Designing a minibinder for Golgi-associated plant pathogenesis-related protein 1

Our target is Golgi-associated plant pathogenesis-related protein 1, a member of the CAP superfamily. The site is an exposed strand with neighbouring helices and loops, and a 66-residue minibinder lays its first strand alongside it. All structures and binding effects here are computed, not measured.

The target sequence: MGKSASKQFADEVLRAHNDYRQKHGVPSLKLCKKLNREAQQYAEALASTKVLKHSPESSRGQYGENLAWASYDQPGKEVADRWYNEIKDYNFQHPGFTSGTGHFTAMVWKSTTKMGVGKASTSDGSSFVVARYLPAGNVVNQGFFEDNVLPPKK

The starting binder: QRIIFDYSEGGLFLEFYDEEGELIRIRLPKYSYSEHSEVPIEELLKEAEIRIRRYLEEERRRRRRQ

Folding the sequences together gives this model.
């Protein structure tokens, strides 16, 4: 993916994240050049092996990570919308980690301040997307979800 | 058929559009985070084909009863 197209994709994903974060009354994210570069490199690694797997660093909590594969080229807004839509399964009356809402909670995590995102396509038209968040969200210790995953305004 | 796999700490999900254009989401429990393994996309697609076919057949059957 060329530099202009990569920047355009990252900007599209960032804008969608920040539109959603505004609905939740949490500060906007900023793109981090290092996170972008590393997310792009990881997306390319996944595309070369065609294996869907979280990075070891994310598994150790160094950053949050959302992954997607699709059989087609994924627009950035579509990816963000799909991840955010997990909100329909999130219970704000009992905040906490639940299966099936991890993309959504990572996106709107109040204390996360930076993100990076990359996309890699394969020759068959499929695509991998990697989004990374710093500091990592989805901290399961008591009180963290309540403090960081706020209900939407109105 | 457009097919999507979304993967986070909450699990791995298959997503696809039904005949009415609604995005359907099915959890793939075999691939839980604690069982984190390298599974090729090709193998995930084989399982997805089975689950998508089963879902759409059930949806068609439900619609005929309405």
């Amino acid at each position: 993916m060329g530099k202009s197209a990569s920047k355009q994709f990252a900007d599209e994903v960032l804008r969608a994240h920040n539109d959603y974060r505004q609905k939740h009354g949490v500060p906007s994210l900023k793109l981090c050049k290092k996170l972008n570069r590393e997310a792009q490199q990881y997306a390319e690694a996944l595309a070369s092996t065609k294996v869907l797997k979280h990075s070891p660093e994310s598994s150790r909590g160094q950053y949050g990570e959302n992954l997607a594969w699709a059989s087609y080229d994924q627009p950035g807004k579509e990816v963000a919308d799909r991840w955010y839509n997990e909100i329909k399964d999130y219970n704000f009356q009992h905040p906490g980690f639940t299966s099936g809402t991890g993309h959504f909670t990572a996106m709107v995590w109040k204390s996360t301040t930076k993100m990076g995102v990359g996309k890699a396509s394969t020759s068959d038209g499929s695509s991998f997307v990697v989004a990374r968040y710093l500091p990592a969200g989805n901290v399961v210790n008591q009180g963290f979800f309540e403090d960081n995953v706020l209900p939407p305004k109105k | 058929q457009r097919i999507i796999f979304d993967y986070s700490e909450g699990g791995l999900f298959l997503e696809f559009y039904d005949e009415e254009g609604e995005l359907i989401r099915i959890r793939l429990p075999k691939y839980s985070y604690s069982e984190h393994s390298e599974v090729p996309i090709e193998e995930l697609l084989k399982e997805a084909e089975i689950r998508i076919r089963r879902y759409l057949e059930e949806e068609r059957r439900r619609r005929r009863r309405q």

Throughout, the residues being replaced are the binder's, and the partners they touch are the target's.

We begin with Ile3 to Leu, Glu9 to Lys and Arg25 to Glu. Ile3 rests on Trp69, Glu9 touches Asn138, and Arg25 forms a salt bridge with Glu86. The predicted hold on the target is looser. Lys9 reaches Phe97, but Leu3 leaves Trp69 and Glu25 faces the acidic Glu86 and Asp89. Repulsion and lost packing may both contribute.

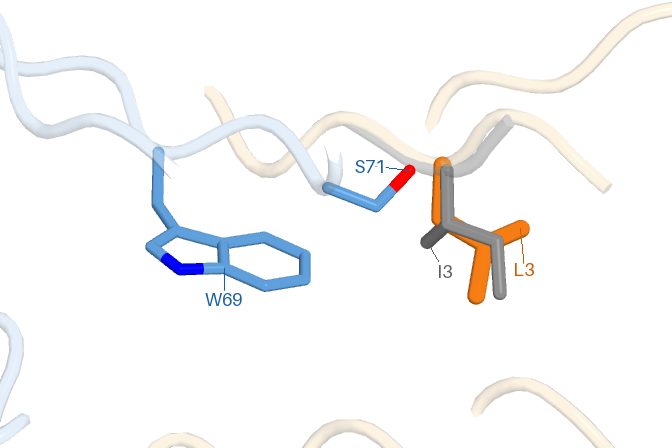
Ile3 to Leu, with the old side chain gray, the new one orange, and target Trp69 and Ser71 blue. Only one of the repeated predictions is pictured each time, with dashes for its possible hydrogen bonds; the text follows the consensus of the predictions, so the two can differ.

Next come Asp6 to Glu, Ser8 to Val and Pro40 to Val. Asp6 bonds with Arg82 and Trp83, Ser8 meets Gly102 and His103, and Pro40 grazes Lys50 and Val51. With these replacements, the modelled binder appears to bind less tightly. Glu6 keeps both bonds, but binder Tyr7 loses backbone hydrogen bonds to His54 and Leu67, suggesting that bulkier neighbours disturb strand pairing.

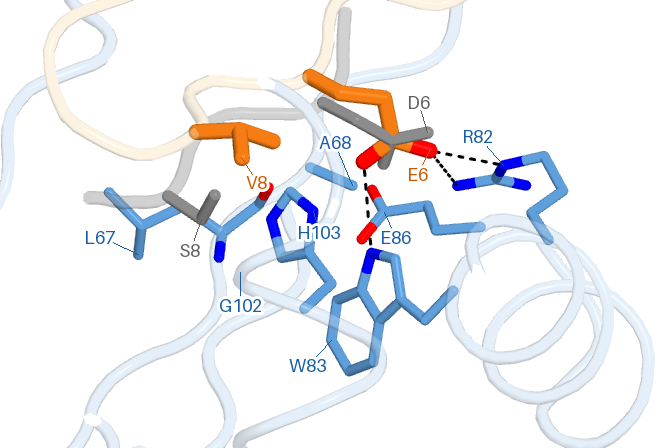
Asp6 to Glu and Ser8 to Val, with target Arg82, Trp83 and His103.

Now take Ile4 to Val, Phe5 to Trp and Arg27 to Ile. Ile4 lies against Tyr72 and Arg82, Phe5 against Trp69, and Arg27 hydrogen-bonds to Ser99. This variant is predicted to bind far worse. Val4 and Trp5 keep those partners, while the Ser99 bond disappears. The contacts hardly explain so large a drop.

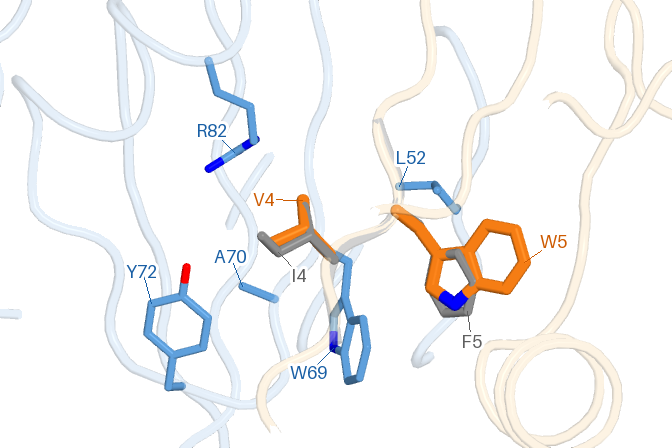
Ile4 to Val and Phe5 to Trp, with target Trp69, Tyr72 and Arg82.

The fourth trial combines Gln1 to Met, Tyr7 to Glu and Leu23 to Ala. Gln1 skims Ser71, Tyr7 sits among Leu52, His54 and Leu67, and Leu23 touches Arg82. In the prediction, this variant performs far worse than the best design so far. Ala23 loses Arg82, and Glu7 puts a charge beside the leucines, probably at a cost in shedding water.

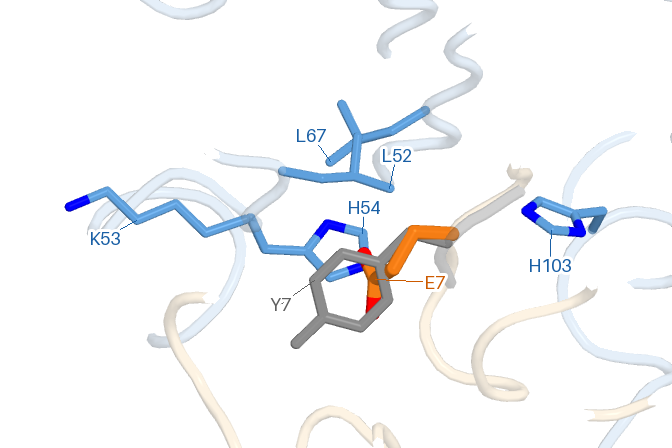
Tyr7 to Glu, with target Leu52, His54 and Leu67.

Then comes Phe5 to Gly alone, where both ring and backbone meet Trp69. The computed hold is far looser, and no reliable bound arrangement emerges. Glycine probably both empties the packing site and makes the strand too flexible.

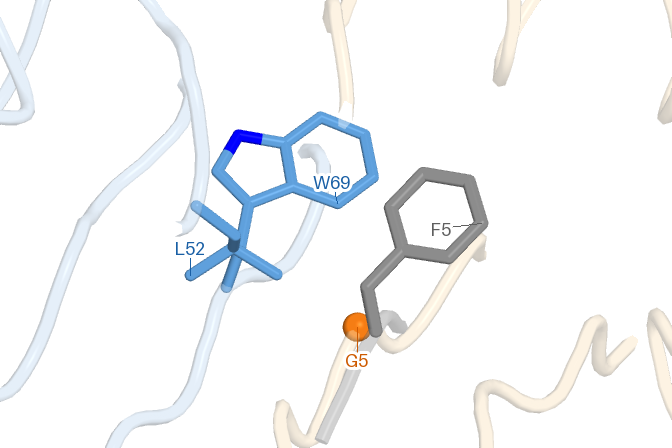
Phe5 to Gly, with target Leu52 and Trp69.

Consider Ile4 to Leu, Glu9 to Lys and Ile41 to Arg. Ile4 touches Tyr72 and Arg82, Glu9 touches Asn138, and Ile41, on the binder's helix, nestles against Lys50, Trp69 and Phe128. With these, the binder is expected to bind far less tightly. Its placement becomes uncertain, perhaps because arginine brings charge into an aromatic patch.

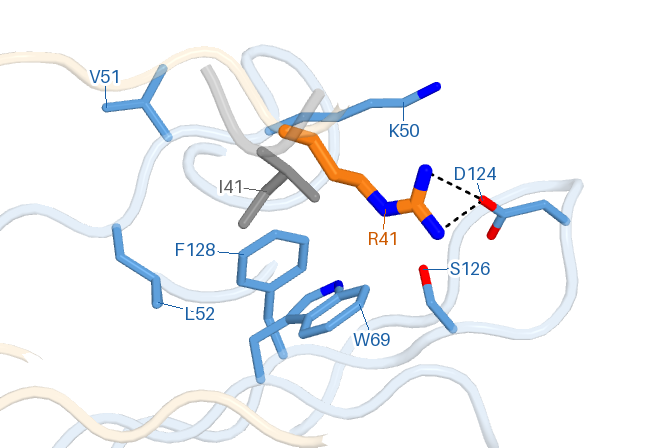
Ile41 to Arg, with target Lys50, Trp69 and Phe128.

Ile3 to His, Ile4 to Trp and Ile41 to Gln replace side chains that together cover Trp69, Tyr72 and Phe128. This variant is predicted to bind much worse. Again there is no dependable complex to inspect; added polarity around Trp69 and bulk at binder position 4 are both plausible causes.

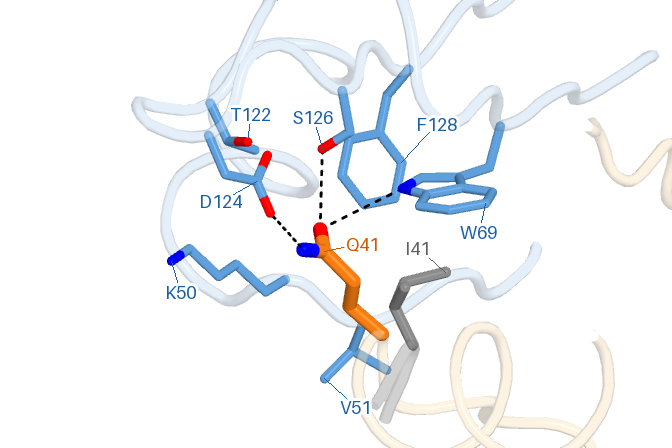
Ile41 to Gln, with target Lys50, Trp69 and Phe128.

The eighth trial is Val39 to Tyr, at a loop position that only brushes Lys50, Val51 and Leu52. In the prediction, it performs better than the best design so far, and it is carried forward. Tyr39 makes a backbone hydrogen bond with Leu52, suggesting that the loop now sits more snugly.

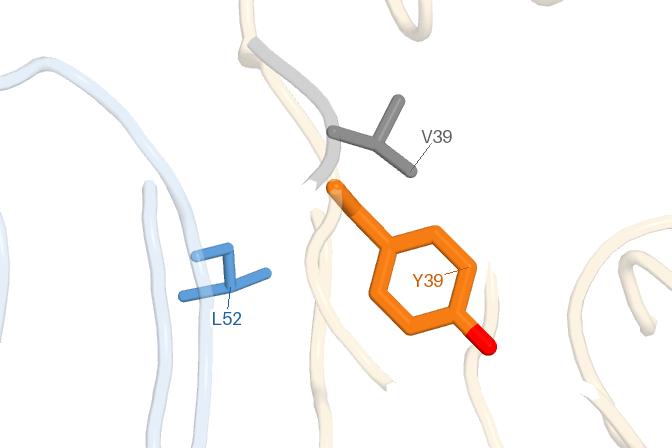
Val39 to Tyr, with target Leu52.

On that design come Ile3 to Val, Glu15 to Met and Tyr39 to Phe, at residues contacting Trp69, Arg82 and Leu52 respectively. The predicted hold is neither tighter nor looser, so they are not kept. All those contacts survive, suggesting that the hydroxyl of binder Tyr39 and the charge of binder Glu15 are dispensable.

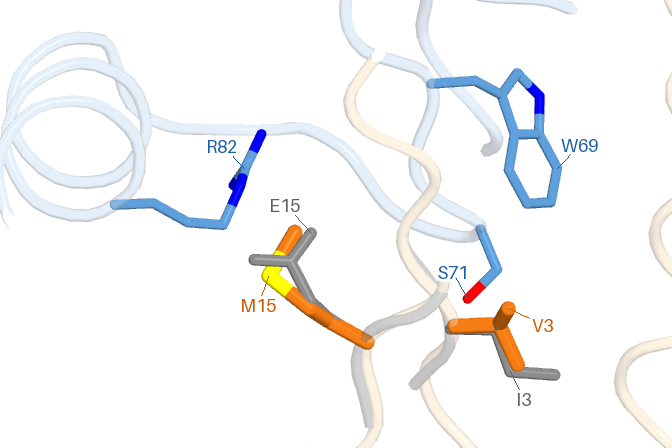
Ile3 to Val and Glu15 to Met, with target Trp69, Ser71 and Arg82.

Next is Ile4 to Gln, on the strand beside target Tyr72 and Arg82. With it, the modelled binder appears to bind far less tightly. Yet Gln4 keeps both partners, reaches Ala70 and hydrogen-bonds to Tyr72. Presumably these additions cannot make up for losing a nonpolar, strand-favoring side chain.

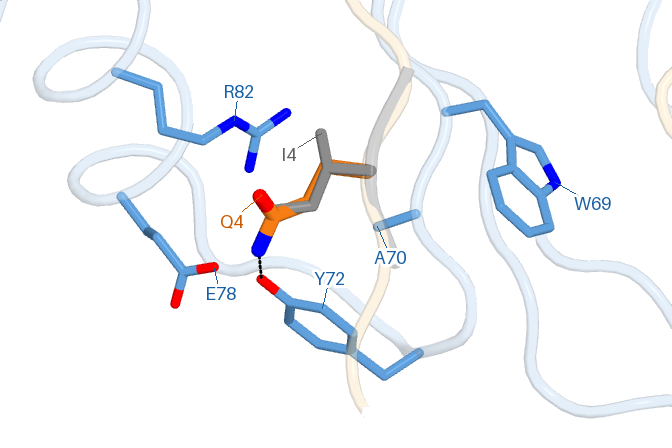
Ile4 to Gln, with target Ala70, Tyr72 and Arg82.

Glu38 to Tyr replaces a loop residue salt-bridged to Lys53. This variant is predicted to bind about as well, and is not kept. Tyr38 still leans on Lys53, so ring packing may offset the missing charge pair.

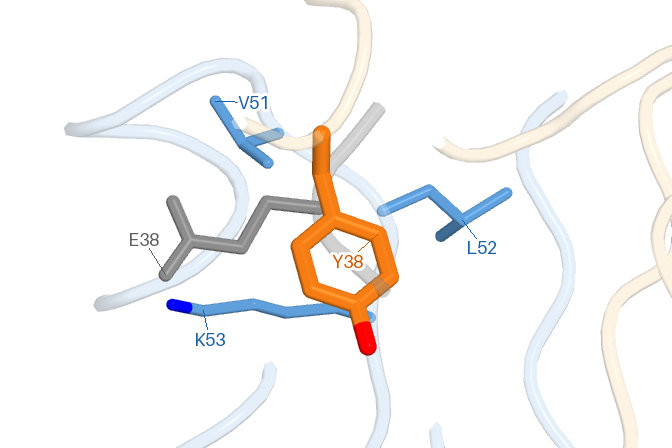
Glu38 to Tyr, with target Val51, Leu52 and Lys53.

Now we have Ile3 to Lys, Asp6 to Gln and Glu9 to Ile. Ile3 covers Trp69, Asp6 pairs with Arg82, and Glu9 hydrogen-bonds to Asn138. By computation, the variant performs far worse than the best design so far. The Trp69 packing, salt bridge and Asn138 bond all go, and any of these losses could contribute.

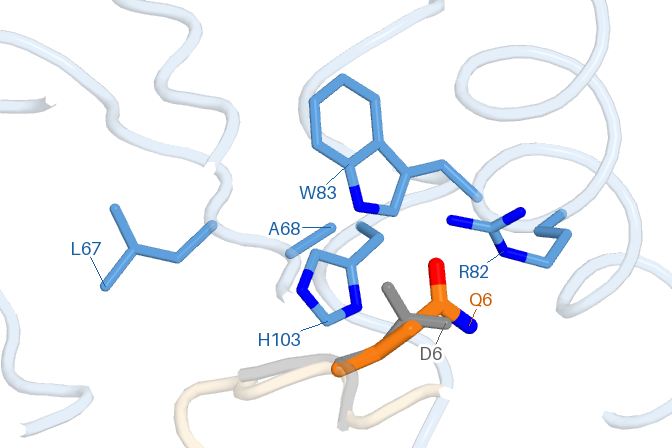
Asp6 to Gln, with target Arg82, Trp83 and His103.

Tyr7 to Leu alters the strand residue lying against Leu52, Lys53, His54 and Leu67. The computed hold is essentially unchanged, so tyrosine stays. Leu7 reproduces the packing and backbone bonds, suggesting that this patch needs no aromatic ring.

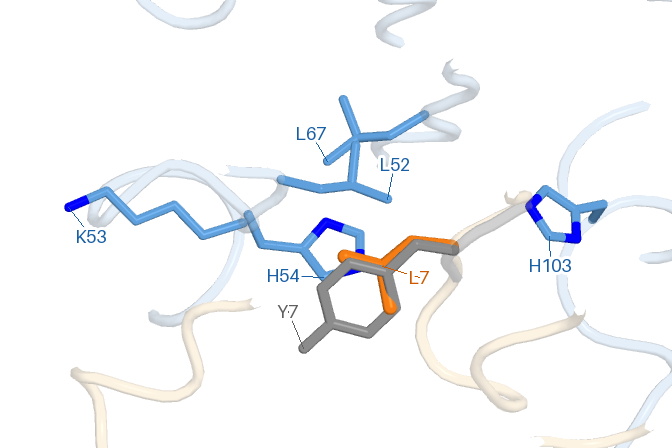
Tyr7 to Leu, with target Leu52, Lys53, His54 and Leu67.

Take Phe5 to Ile, Gly10 to Leu and Leu44 to Tyr. Phe5 meets Trp69, Gly10's backbone bonds to Ser99 and Gly100, and Leu44 grazes Leu52. With these, the binder is expected to bind far less tightly. No trustworthy complex results. Leu10 may crowd the turn, though losing the ring at binder position 5 could matter too.

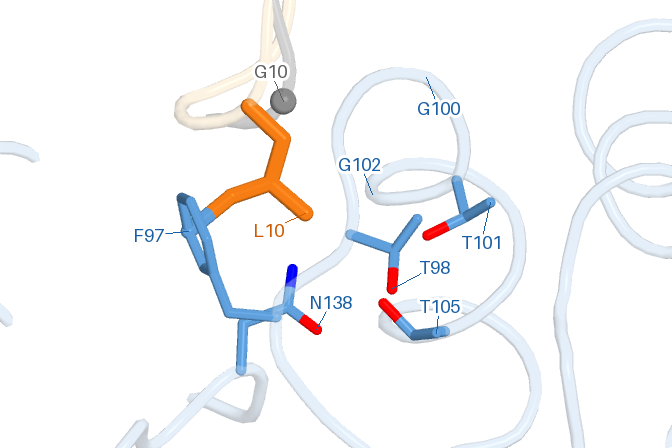
Gly10 to Leu, with target Phe97, Gly100 and Gly102.

Then come Arg2 to Thr, Tyr7 to Trp and Tyr39 to Ile. Arg2 touches Tyr72, Tyr7 lies beside Leu67, and Tyr39 bonds to Leu52. This variant is predicted to bind worse. Those contacts persist and new hydrogen bonds appear, so the contacts leave the decline unexplained.

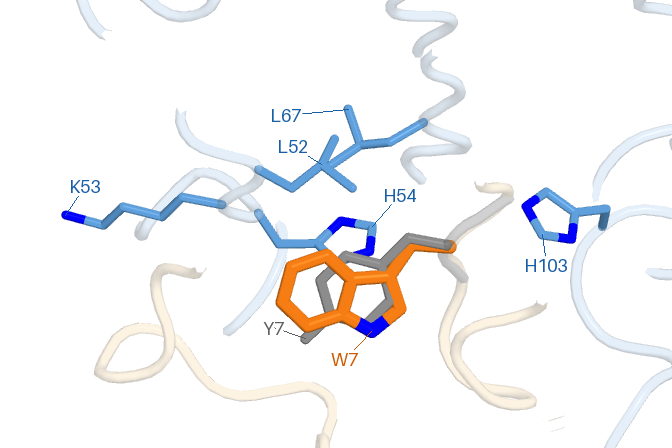
Tyr7 to Trp, with target Leu52, His54 and Leu67.

The sixteenth trial joins Tyr7 to Leu, Glu9 to Ala and Glu15 to Asn. Tyr7 rests on Leu52 and Leu67, Glu9 bonds to Asn138, and Glu15 touches Arg82. In the prediction, it performs better than the best design so far, and all three replacements are carried forward. Ala9 gives up its bond, but binder Ile4 gains Ala70, Asp6 packs against Trp83, and Ser8's backbone bonds to His54. The strand may be seating better. Since Leu7 alone is neutral, the gain probably involves the other replacements or the combination.

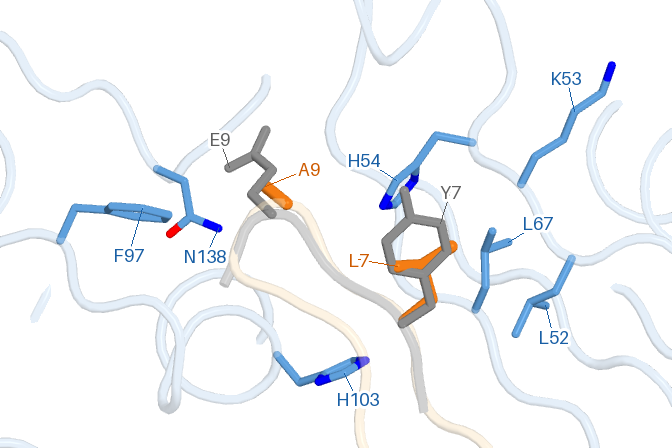
Tyr7 to Leu and Glu9 to Ala, with target His54, Leu67, Phe97 and Asn138.

From there come Ile3 to Met, Leu12 to Arg and Pro40 to Ala. Ile3 rests on Trp69, Leu12 skims Leu52, and Pro40 brushes Lys50 and Val51. The predicted hold is far looser. Met3 leaves Trp69 and Arg12 finds no lasting partner. Lost packing may contribute, and arginine might also unsettle the binder's own fold.

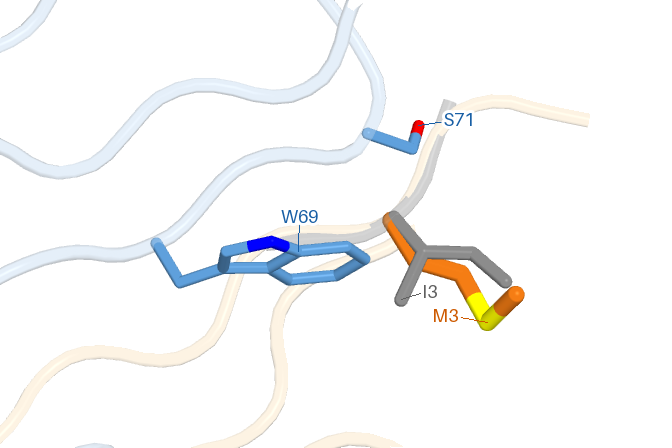
Ile3 to Met, with target Trp69 and Ser71.

The best design overall comes from the sixteenth trial. It carries Tyr7 to Leu, Glu9 to Ala, Glu15 to Asn and Val39 to Tyr, and is predicted to bind better than the start, with a confidently modelled interface.

Its sequence: QRIIFDLSAGGLFLNFYDEEGELIRIRLPKYSYSEHSEYPIEELLKEAEIRIRRYLEEERRRRRRQ

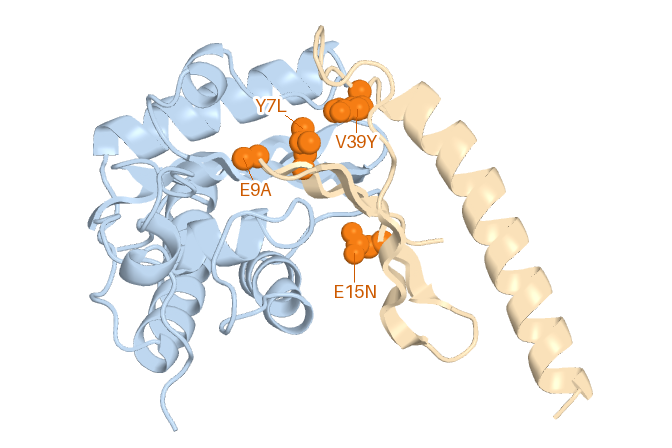
The final complex, with the target pale blue, the binder pale orange, and side chains that differ from the start as orange spheres.

So what does this target want? The predictions favor a binder whose residues 3 to 8 make backbone bonds with target Ser71, Trp69, Leu67 and His103. Single replacements give the clearest support to binder Ile4, against Tyr72 and Arg82, and Phe5, against Trp69. They also favor tyrosine over valine at position 39, and accept leucine or tyrosine at 7.

More tentatively, the combined trials favor binder isoleucine or valine at 3 and isoleucine at 41 around target Trp69, aspartate at 6 opposite Arg82, and arginine at 25 opposite Glu86 and Asp89. Small residues suit binder positions 8 to 10, while 15 and 38 tolerate change. The predictions argue against glycine at 5, polar or charged side chains in the nonpolar patches, and acid facing acid. An extra hydrogen bond is no assurance of better predicted binding.